An arginine on a loop of the target stood out at this site, offering a binder both a positive charge and a long flank to lean against. Nearby lay a largely nonpolar patch of isoleucines, proline and methionine. The target was the regulator of nucleoside diphosphate kinase from Alphaproteobacteria, and the starting design was a helical minibinder of 73 residues. Every structure and binding verdict here came from computation, not experiment.

Target sequence: MSSKRPAITVTAADHAMLSRIAAGAANTMPELAAELSHELDRARILPEGRTSIDHARVGSEIVYRDESTKRETTITLVWPQDANIEKNRISVMTPIGVALIGMAAERSIDWTTRSGDVKRLTVLEVREPAEEEAAS

Starting binder: GMSLLDQLFALQDRFKASRSPGARDAIQREAADVAEEMLRRGQLEEVRVFLYDDLDTPENFQPVVRAVKRHLR

Backbone model:
């Protein structure tokens, strides 16, 4: 059953790196890797040198709302080696990370958790990346 | 055999089905033990896949979050 998610928008550099990460995870996390690869195959790739401040990318600070609780959360989307749970730095190679990558501000996405619960979140803000010194 | 990651997901299913605070505490502690074994095996990324499976997984599984924090110190 195909996703109703709009095609994500990513830079060419991020598309290439995300594709390598998905390929590297294919044996250890095959379902998540396949989901990321699927989104990348249908992604809109920005022309070289172009970025969009309105689309979540690795390094973005993202404010989202859980639509079931209305709770707002701020996270930073990062590469796996830079993840840090104490600082809310969430790896792109996680279910929430895959759900957020390439999303535009003021857009929503549904996904089904492994237990069958349908979740909906709305991206409220996408902010320029902060300078990083964090270790994972 | 069920992988350690599959065991974590099964514990989350039991947590969501449980109404008893004591049972929930026991499930959370068991999940921390599984996560600690995963961390010893170098499976940090898989533990993170679990922790960010659902929007409330970190809140519901703080003992697992703490295990990751201890591992990274």

Each round altered the current lead, meaning the best design up to that point.

## Round 1: V49L

Predicted binding was far weaker with V49L. Val49, in the binder's third helix, had rested against the target's Met29 and Pro95, and the variant could not be placed with confidence. Leucine is also nonpolar but reaches farther, so it may have crowded a close fit.

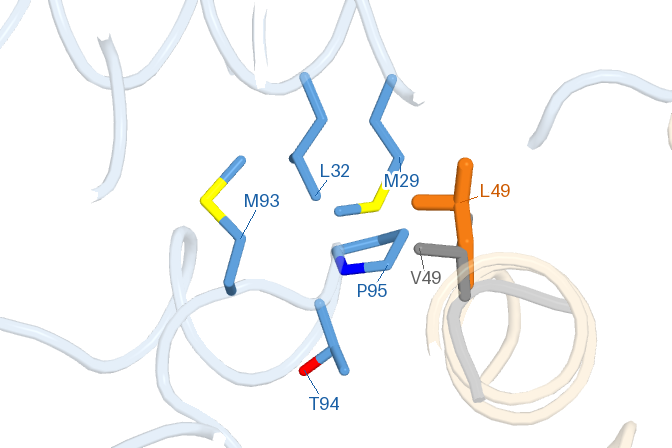
V49L, with the old side chain in gray, the new in orange, and target residues including Met29, Leu32 and Pro95 in blue. Throughout, dashed lines are the polar contacts of just the one model drawn; a bond that most other predictions lack is treated as absent in the text.

## Round 2: F9N

F9N, in the first helix, left predicted binding about the same and was not kept. Phe9 had lain against the target's Arg114, and asparagine preserved that contact while adding hydrogen bonds. The arginine's salt bridge moved from the binder's Asp6 to its Asp13.

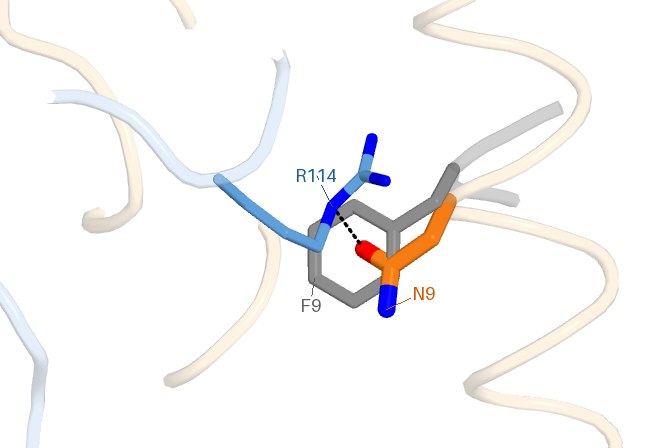
F9N beside the target's Arg114.

## Round 3: F9R

The F9R variant was predicted to bind far worse. No reliable pose emerged, but replacing a neutral ring with a positive side chain beside the target's Arg114 plausibly introduced repulsion.

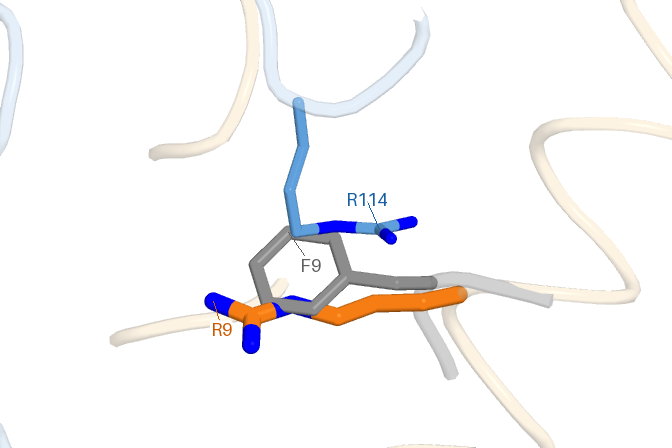
F9R and the target's Arg114.

## Round 4: F9D

F9D made little difference to expected affinity, and the current lead stood. Aspartate kept the packing on the target's Arg114 and added a salt bridge, while the binder's Leu5 and Asp53 settled against the target's Arg114 and Pro95, respectively. An exposed charge pair often barely repays the cost of shedding water, which may have applied here.

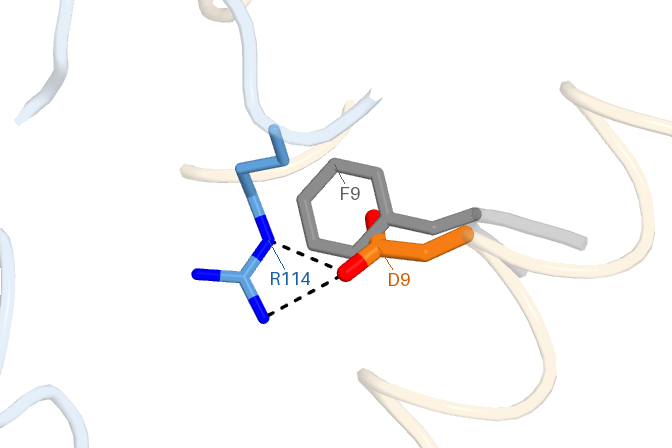
F9D next to the target's Arg114.

## Round 5: L51N

L51N was expected to reduce affinity sharply. Leu51, in the third helix, had only grazed the target's Ile85, so its contacts did not explain why the variant lacked a dependable pose. Asparagine, polar and a poor helix former, may have unsettled the binder itself.

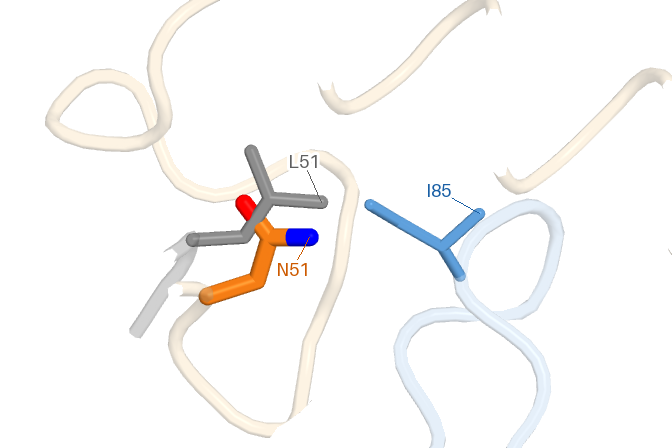
L51N near the target's Ile85, with the variant laid onto the earlier design's pose.

## Round 6: D53M and K69R

Together, D53M and K69R made predicted binding much weaker. Asp53, ending the third helix, had lightly touched the target's Pro95, Trp111, Thr113 and Arg114, while Lys69, in the fifth helix, lay against the target's Ile85 and Glu86. The modelled complex became uncertain, and neither change could be blamed alone.

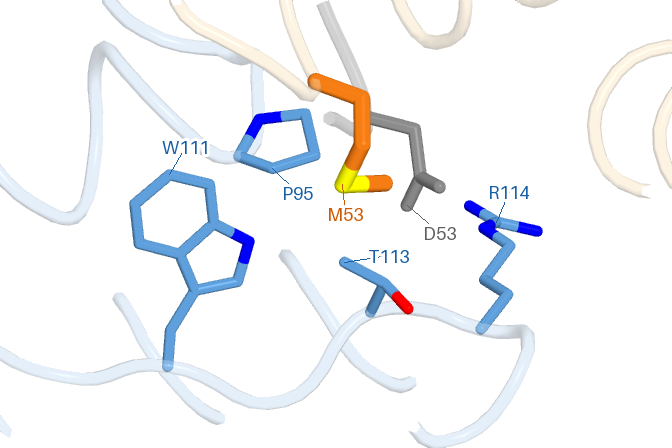
D53M among the target's Pro95, Trp111, Thr113 and Arg114.

## Round 7: Y52I

With Y52I, the design was predicted to bind far worse. Tyr52, in the third helix, had packed against the target's Ile85, Ile90, Thr94 and Ile96, and shared a backbone hydrogen bond with Ile96. The variant found no convincing placement, perhaps because a short, branched side chain could not span the patch as a flat ring did.

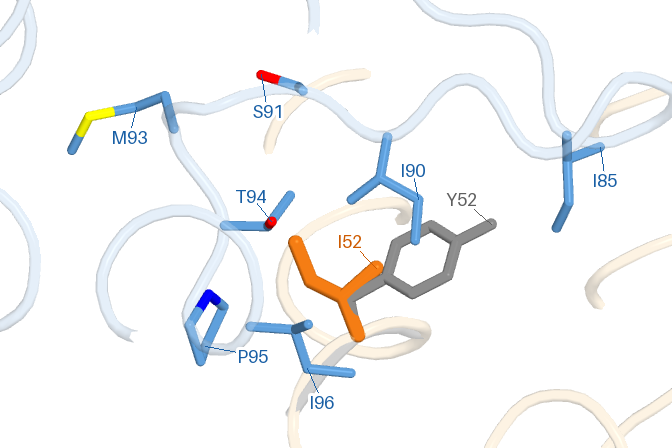
Y52I, overlaid on the earlier pose, with target residues including Ile85, Ile90, Thr94 and Ile96.

## Round 8: D54Q

Much weaker predicted binding followed D54Q. From a binder loop, Asp54 had touched the target's Thr113 and formed a salt bridge with its Lys119, despite the target's acidic Asp117 nearby. Glutamine's extra length may have fitted poorly, though no trustworthy pose was available to show it.

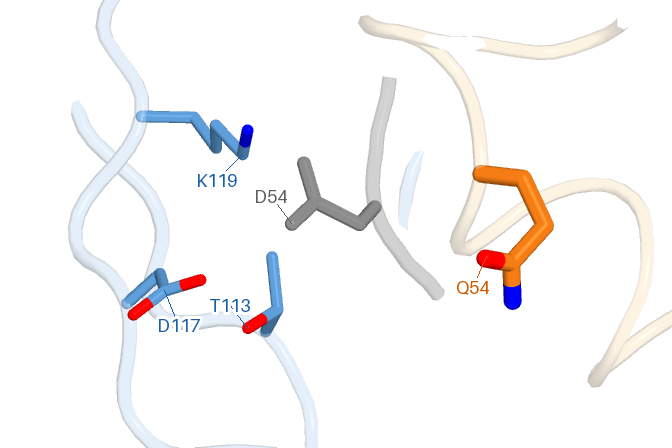
D54Q with the target's Thr113, Asp117 and Lys119.

## Round 9: R48Q

R48Q was expected to leave affinity essentially unchanged and was set aside. Arg48, in the third helix, had packed against the target's Ala83 and hydrogen-bonded to its backbone. Glutamine only brushed the target's Ala83 and Thr94, suggesting that the arginine's contacts contributed little.

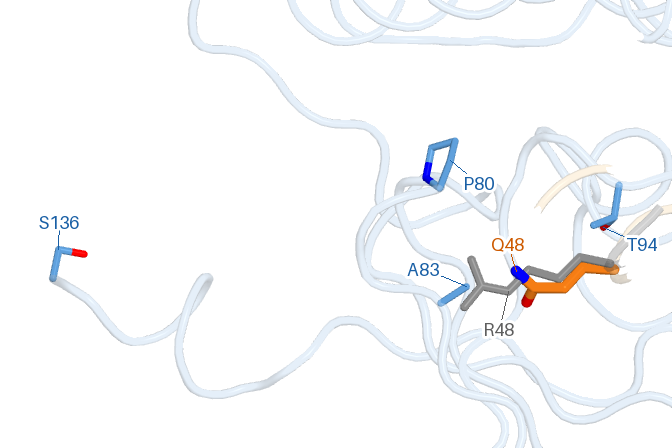
R48Q near target residues including Pro80, Ala83 and Thr94.

## Round 10: D13R

The D13R variant was predicted to bind better and became the current lead. Asp13, in the first helix, had scarcely reached the target's Ser115, whereas arginine lay against it. The binder's Asp53 also gained packing on the target's Pro95. The longer side chain may have helped close the gap to the target's loop.

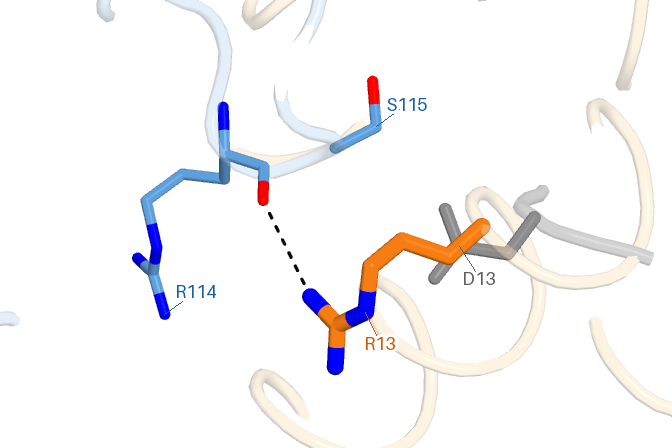
D13R beside the target's Arg114 and Ser115.

## Round 11: D53W

D53W was expected to reduce affinity greatly. In the current lead, Asp53 nestled against the target's Pro95, Thr113 and Arg114, with hydrogen bonds from its backbone to Trp111 and from its side chain to the Arg114 backbone. Tryptophan gave no reliable pose and was probably too bulky for this niche.

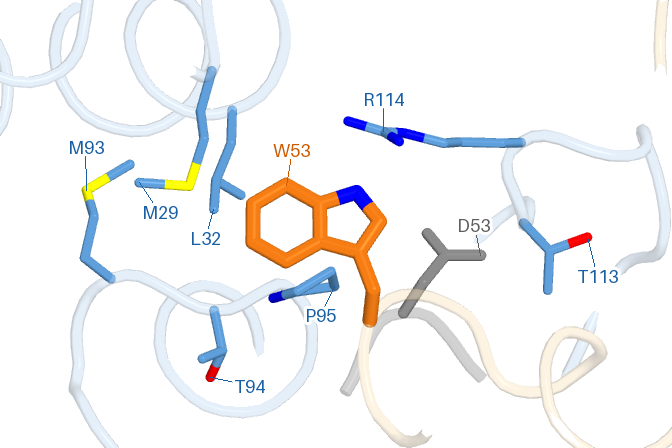
D53W amid target residues including Pro95, Thr113 and Arg114.

## Round 12: F9Y and R48T

Predicted binding was far weaker when F9Y and R48T were combined. The binder's Phe9 had leaned on the target's Arg114, while its Arg48 touched the target's Ala83 and now hydrogen-bonded to the Pro80 backbone. The variant could not be positioned reliably, and this round could not separate the two changes.

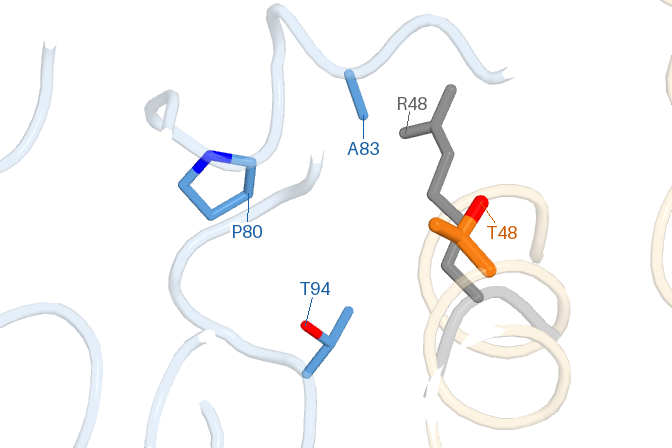
R48T with the target's Pro80, Ala83 and Thr94.

## Round 13: Y52F and K69I

Pairing Y52F with K69I was expected to enhance affinity greatly, and both joined D13R in the current lead. Phe52 retained the packing on the target's Ile85, Ile90, Thr94 and Ile96, along with the backbone hydrogen bond. Ile69, like lysine, touched the target's Ile85 and Glu86, while the binder's Val49 lost a contact with the target's Leu32.

Such similar contacts did not explain the gain. Shedding a hydroxyl and a charge may have suited the nonpolar surface around Ile85, but neither change was tested alone.

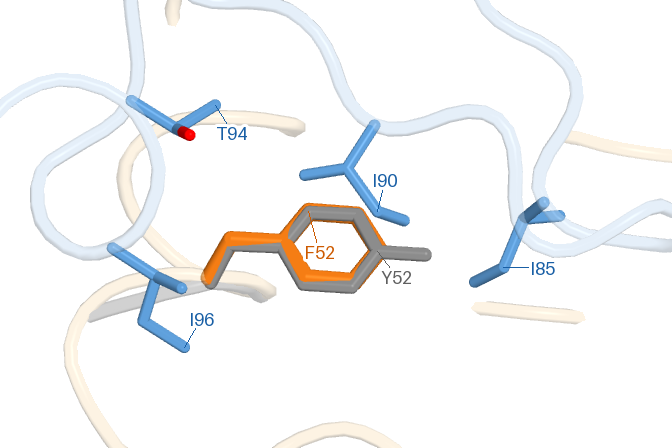
Y52F against the target's Ile85, Ile90, Thr94 and Ile96.

## Round 14: L55P

Predicted binding was stronger with L55P, which was carried forward. In the loop after the third helix, Leu55 had contacted the target's Tyr64, Asp66, Ile96 and Trp111, whereas proline contacted Asp66, Ile96 and Lys119. The binder's Phe52 and Asp54 lost packing on Ile96 and Lys119, respectively.

Like charges also shifted: the binder's Lys16 left the vicinity of the target's Lys119, while its Asp56 approached the target's Asp66. Proline restricts backbone motion, so it may have helped by holding the loop in a suitable shape.

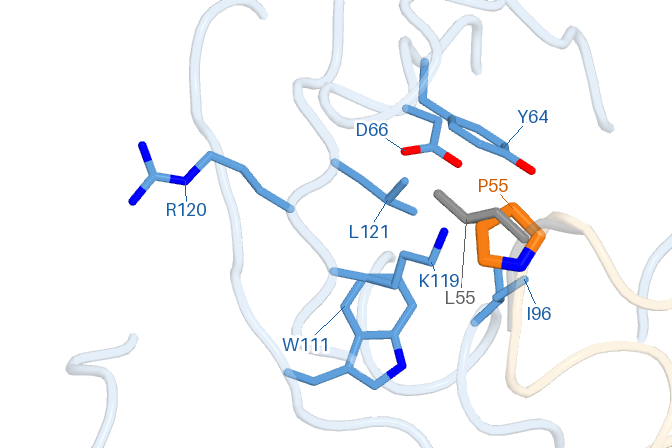
L55P with target residues including Tyr64, Asp66, Ile96, Trp111 and Lys119.

## Round 15: F9E

The F9E variant was predicted to bind about as well as the current lead and was not retained. Glutamate kept the contact with the target's Arg114 and added a salt bridge. Possibly offsetting this, the binder's Asp53 lost packing on that arginine, and its Pro55 on the target's Ile96.

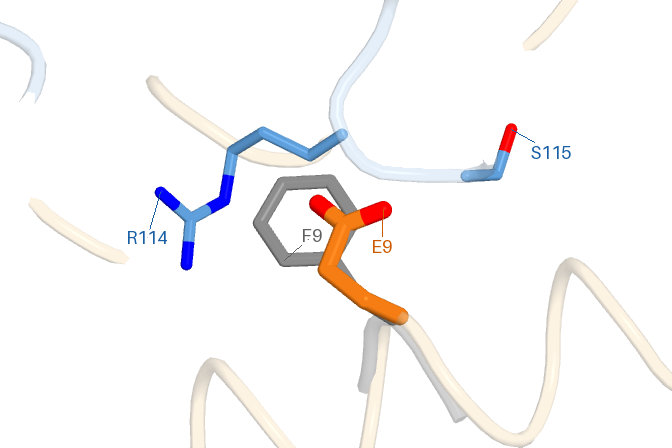
F9E beside the target's Arg114 and Ser115.

## Round 16: D53H

D53H left the design predicted to bind much worse. Histidine put a ring in place of the small acid that had hydrogen-bonded to the target's Arg114 backbone, and no credible pose resulted. Like methionine and tryptophan, it was larger and lacked the negative charge, so either property could have mattered.

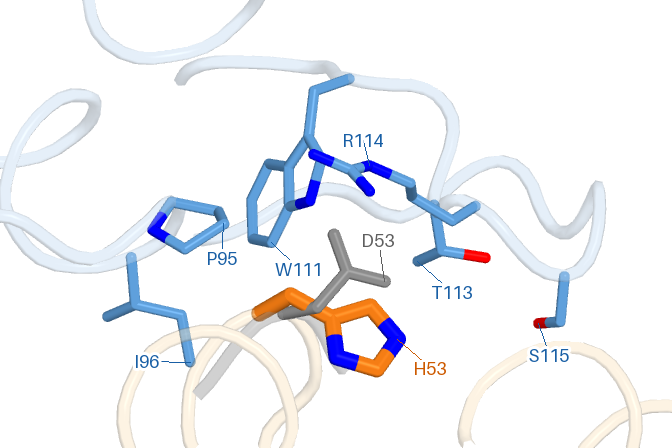
D53H, overlaid on the earlier pose, with target residues including Pro95, Trp111, Thr113 and Arg114.

## Round 17: F9Y

Expected affinity held steady with F9Y alone, so phenylalanine stayed. Tyrosine rested on the target's Arg114 as the old ring had, although the binder's Asp53 lost its packing there. This pointed toward R48T as the trouble in round 12, perhaps because threonine suits helices poorly, though the current lead had changed since then.

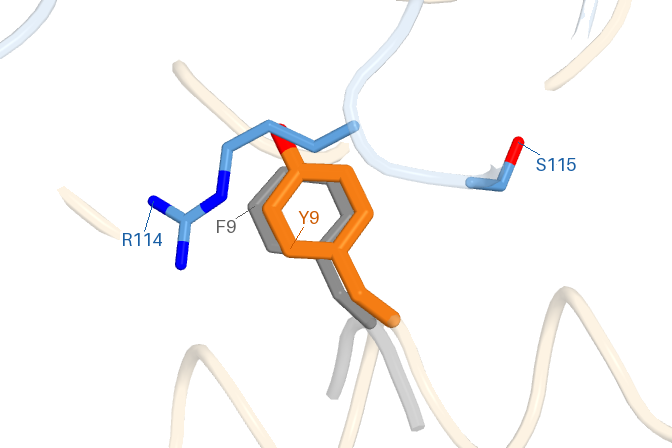
F9Y next to the target's Arg114 and Ser115.

## Round 18: L5E

L5E had no clear effect on predicted binding and was dropped. Leu5, in the first helix, had only skimmed the target's Arg114, while glutamate formed a salt bridge with it. The binder's Gln12 gained a hydrogen bond to the target's Ser115, and its Glu46 lost contact with the target's Met29. Again, an added acid beside the arginine brought no computed advantage.

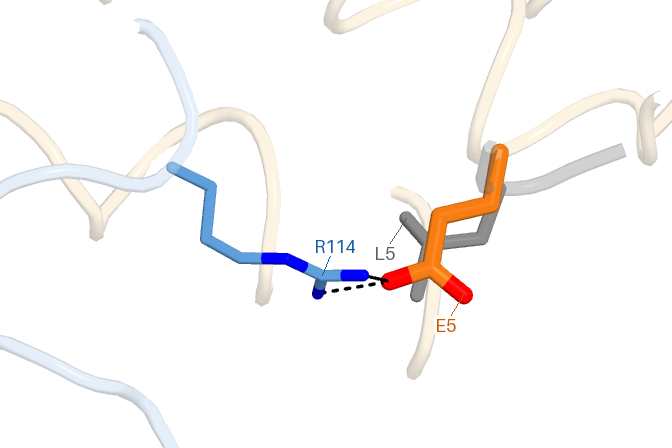
L5E and the target's Arg114.

## Round 19: R13Q and D54S

With R13Q and D54S together, predicted binding was about level, and neither was adopted. Gln13 still lay against the target's Ser115 but lacked arginine's hydrogen bond to the Arg114 backbone. Ser54 touched the target's Lys119, giving up the salt bridge and the Thr113 contact but escaping the like charge of Asp117. These effects may have cancelled, and the salt bridge appeared dispensable in this setting.

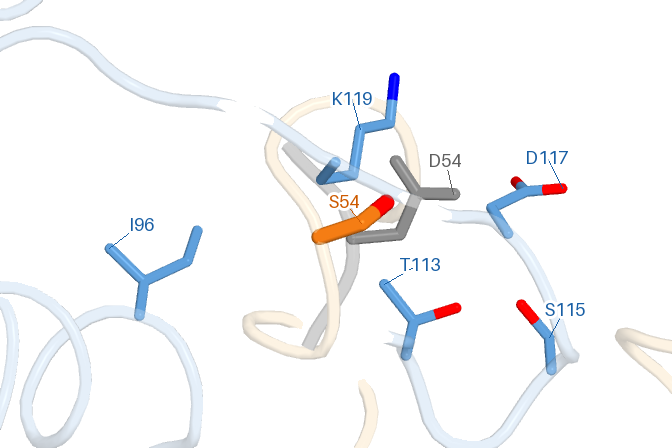
D54S with target residues including Thr113, Asp117 and Lys119.

## What the predictions favored

The best design came from round 14. It carried D13R, Y52F, L55P and K69I, and was predicted to bind far better than the start.

Final binder: GMSLLDQLFALQRRFKASRSPGARDAIQREAADVAEEMLRRGQLEEVRVFLFDDPDTPENFQPVVRAVIRHLR

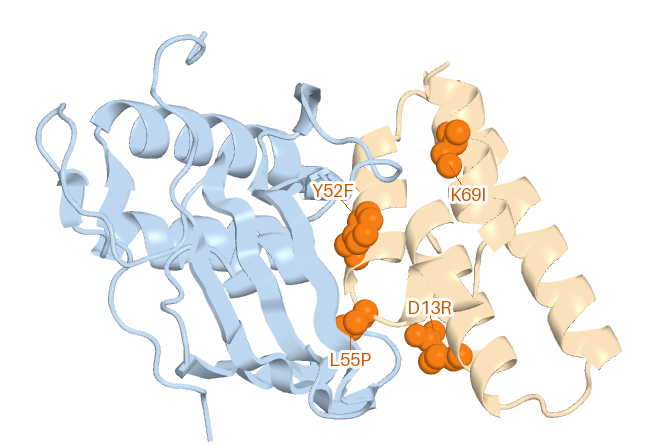
The final complex, with the target in pale blue, the binder in pale orange, and side chains that differ from the start as orange spheres.

The predictions favored a closely fitted, largely nonpolar centre: valine at binder position 49 against the target's Met29 and Pro95, and an aromatic ring at 52 across its Ile85, Ile90 and Thr94. Phenylalanine there, paired with isoleucine at 69, did best. Next along the binder, they preferred aspartate at 53, a short side chain at 54 and proline at 55, while arginine did better than aspartate at 13, facing the target's Ser115.

Binder position 9 accepted aromatic, polar and acidic residues, and extra salt bridges to the target's Arg114 brought no predicted gain. The choices to avoid, by these predictions, were arginine at 9, asparagine in place of Leu51, loss of the ring at 52, possibly threonine at 48, and larger side chains at 49, 53 and 54.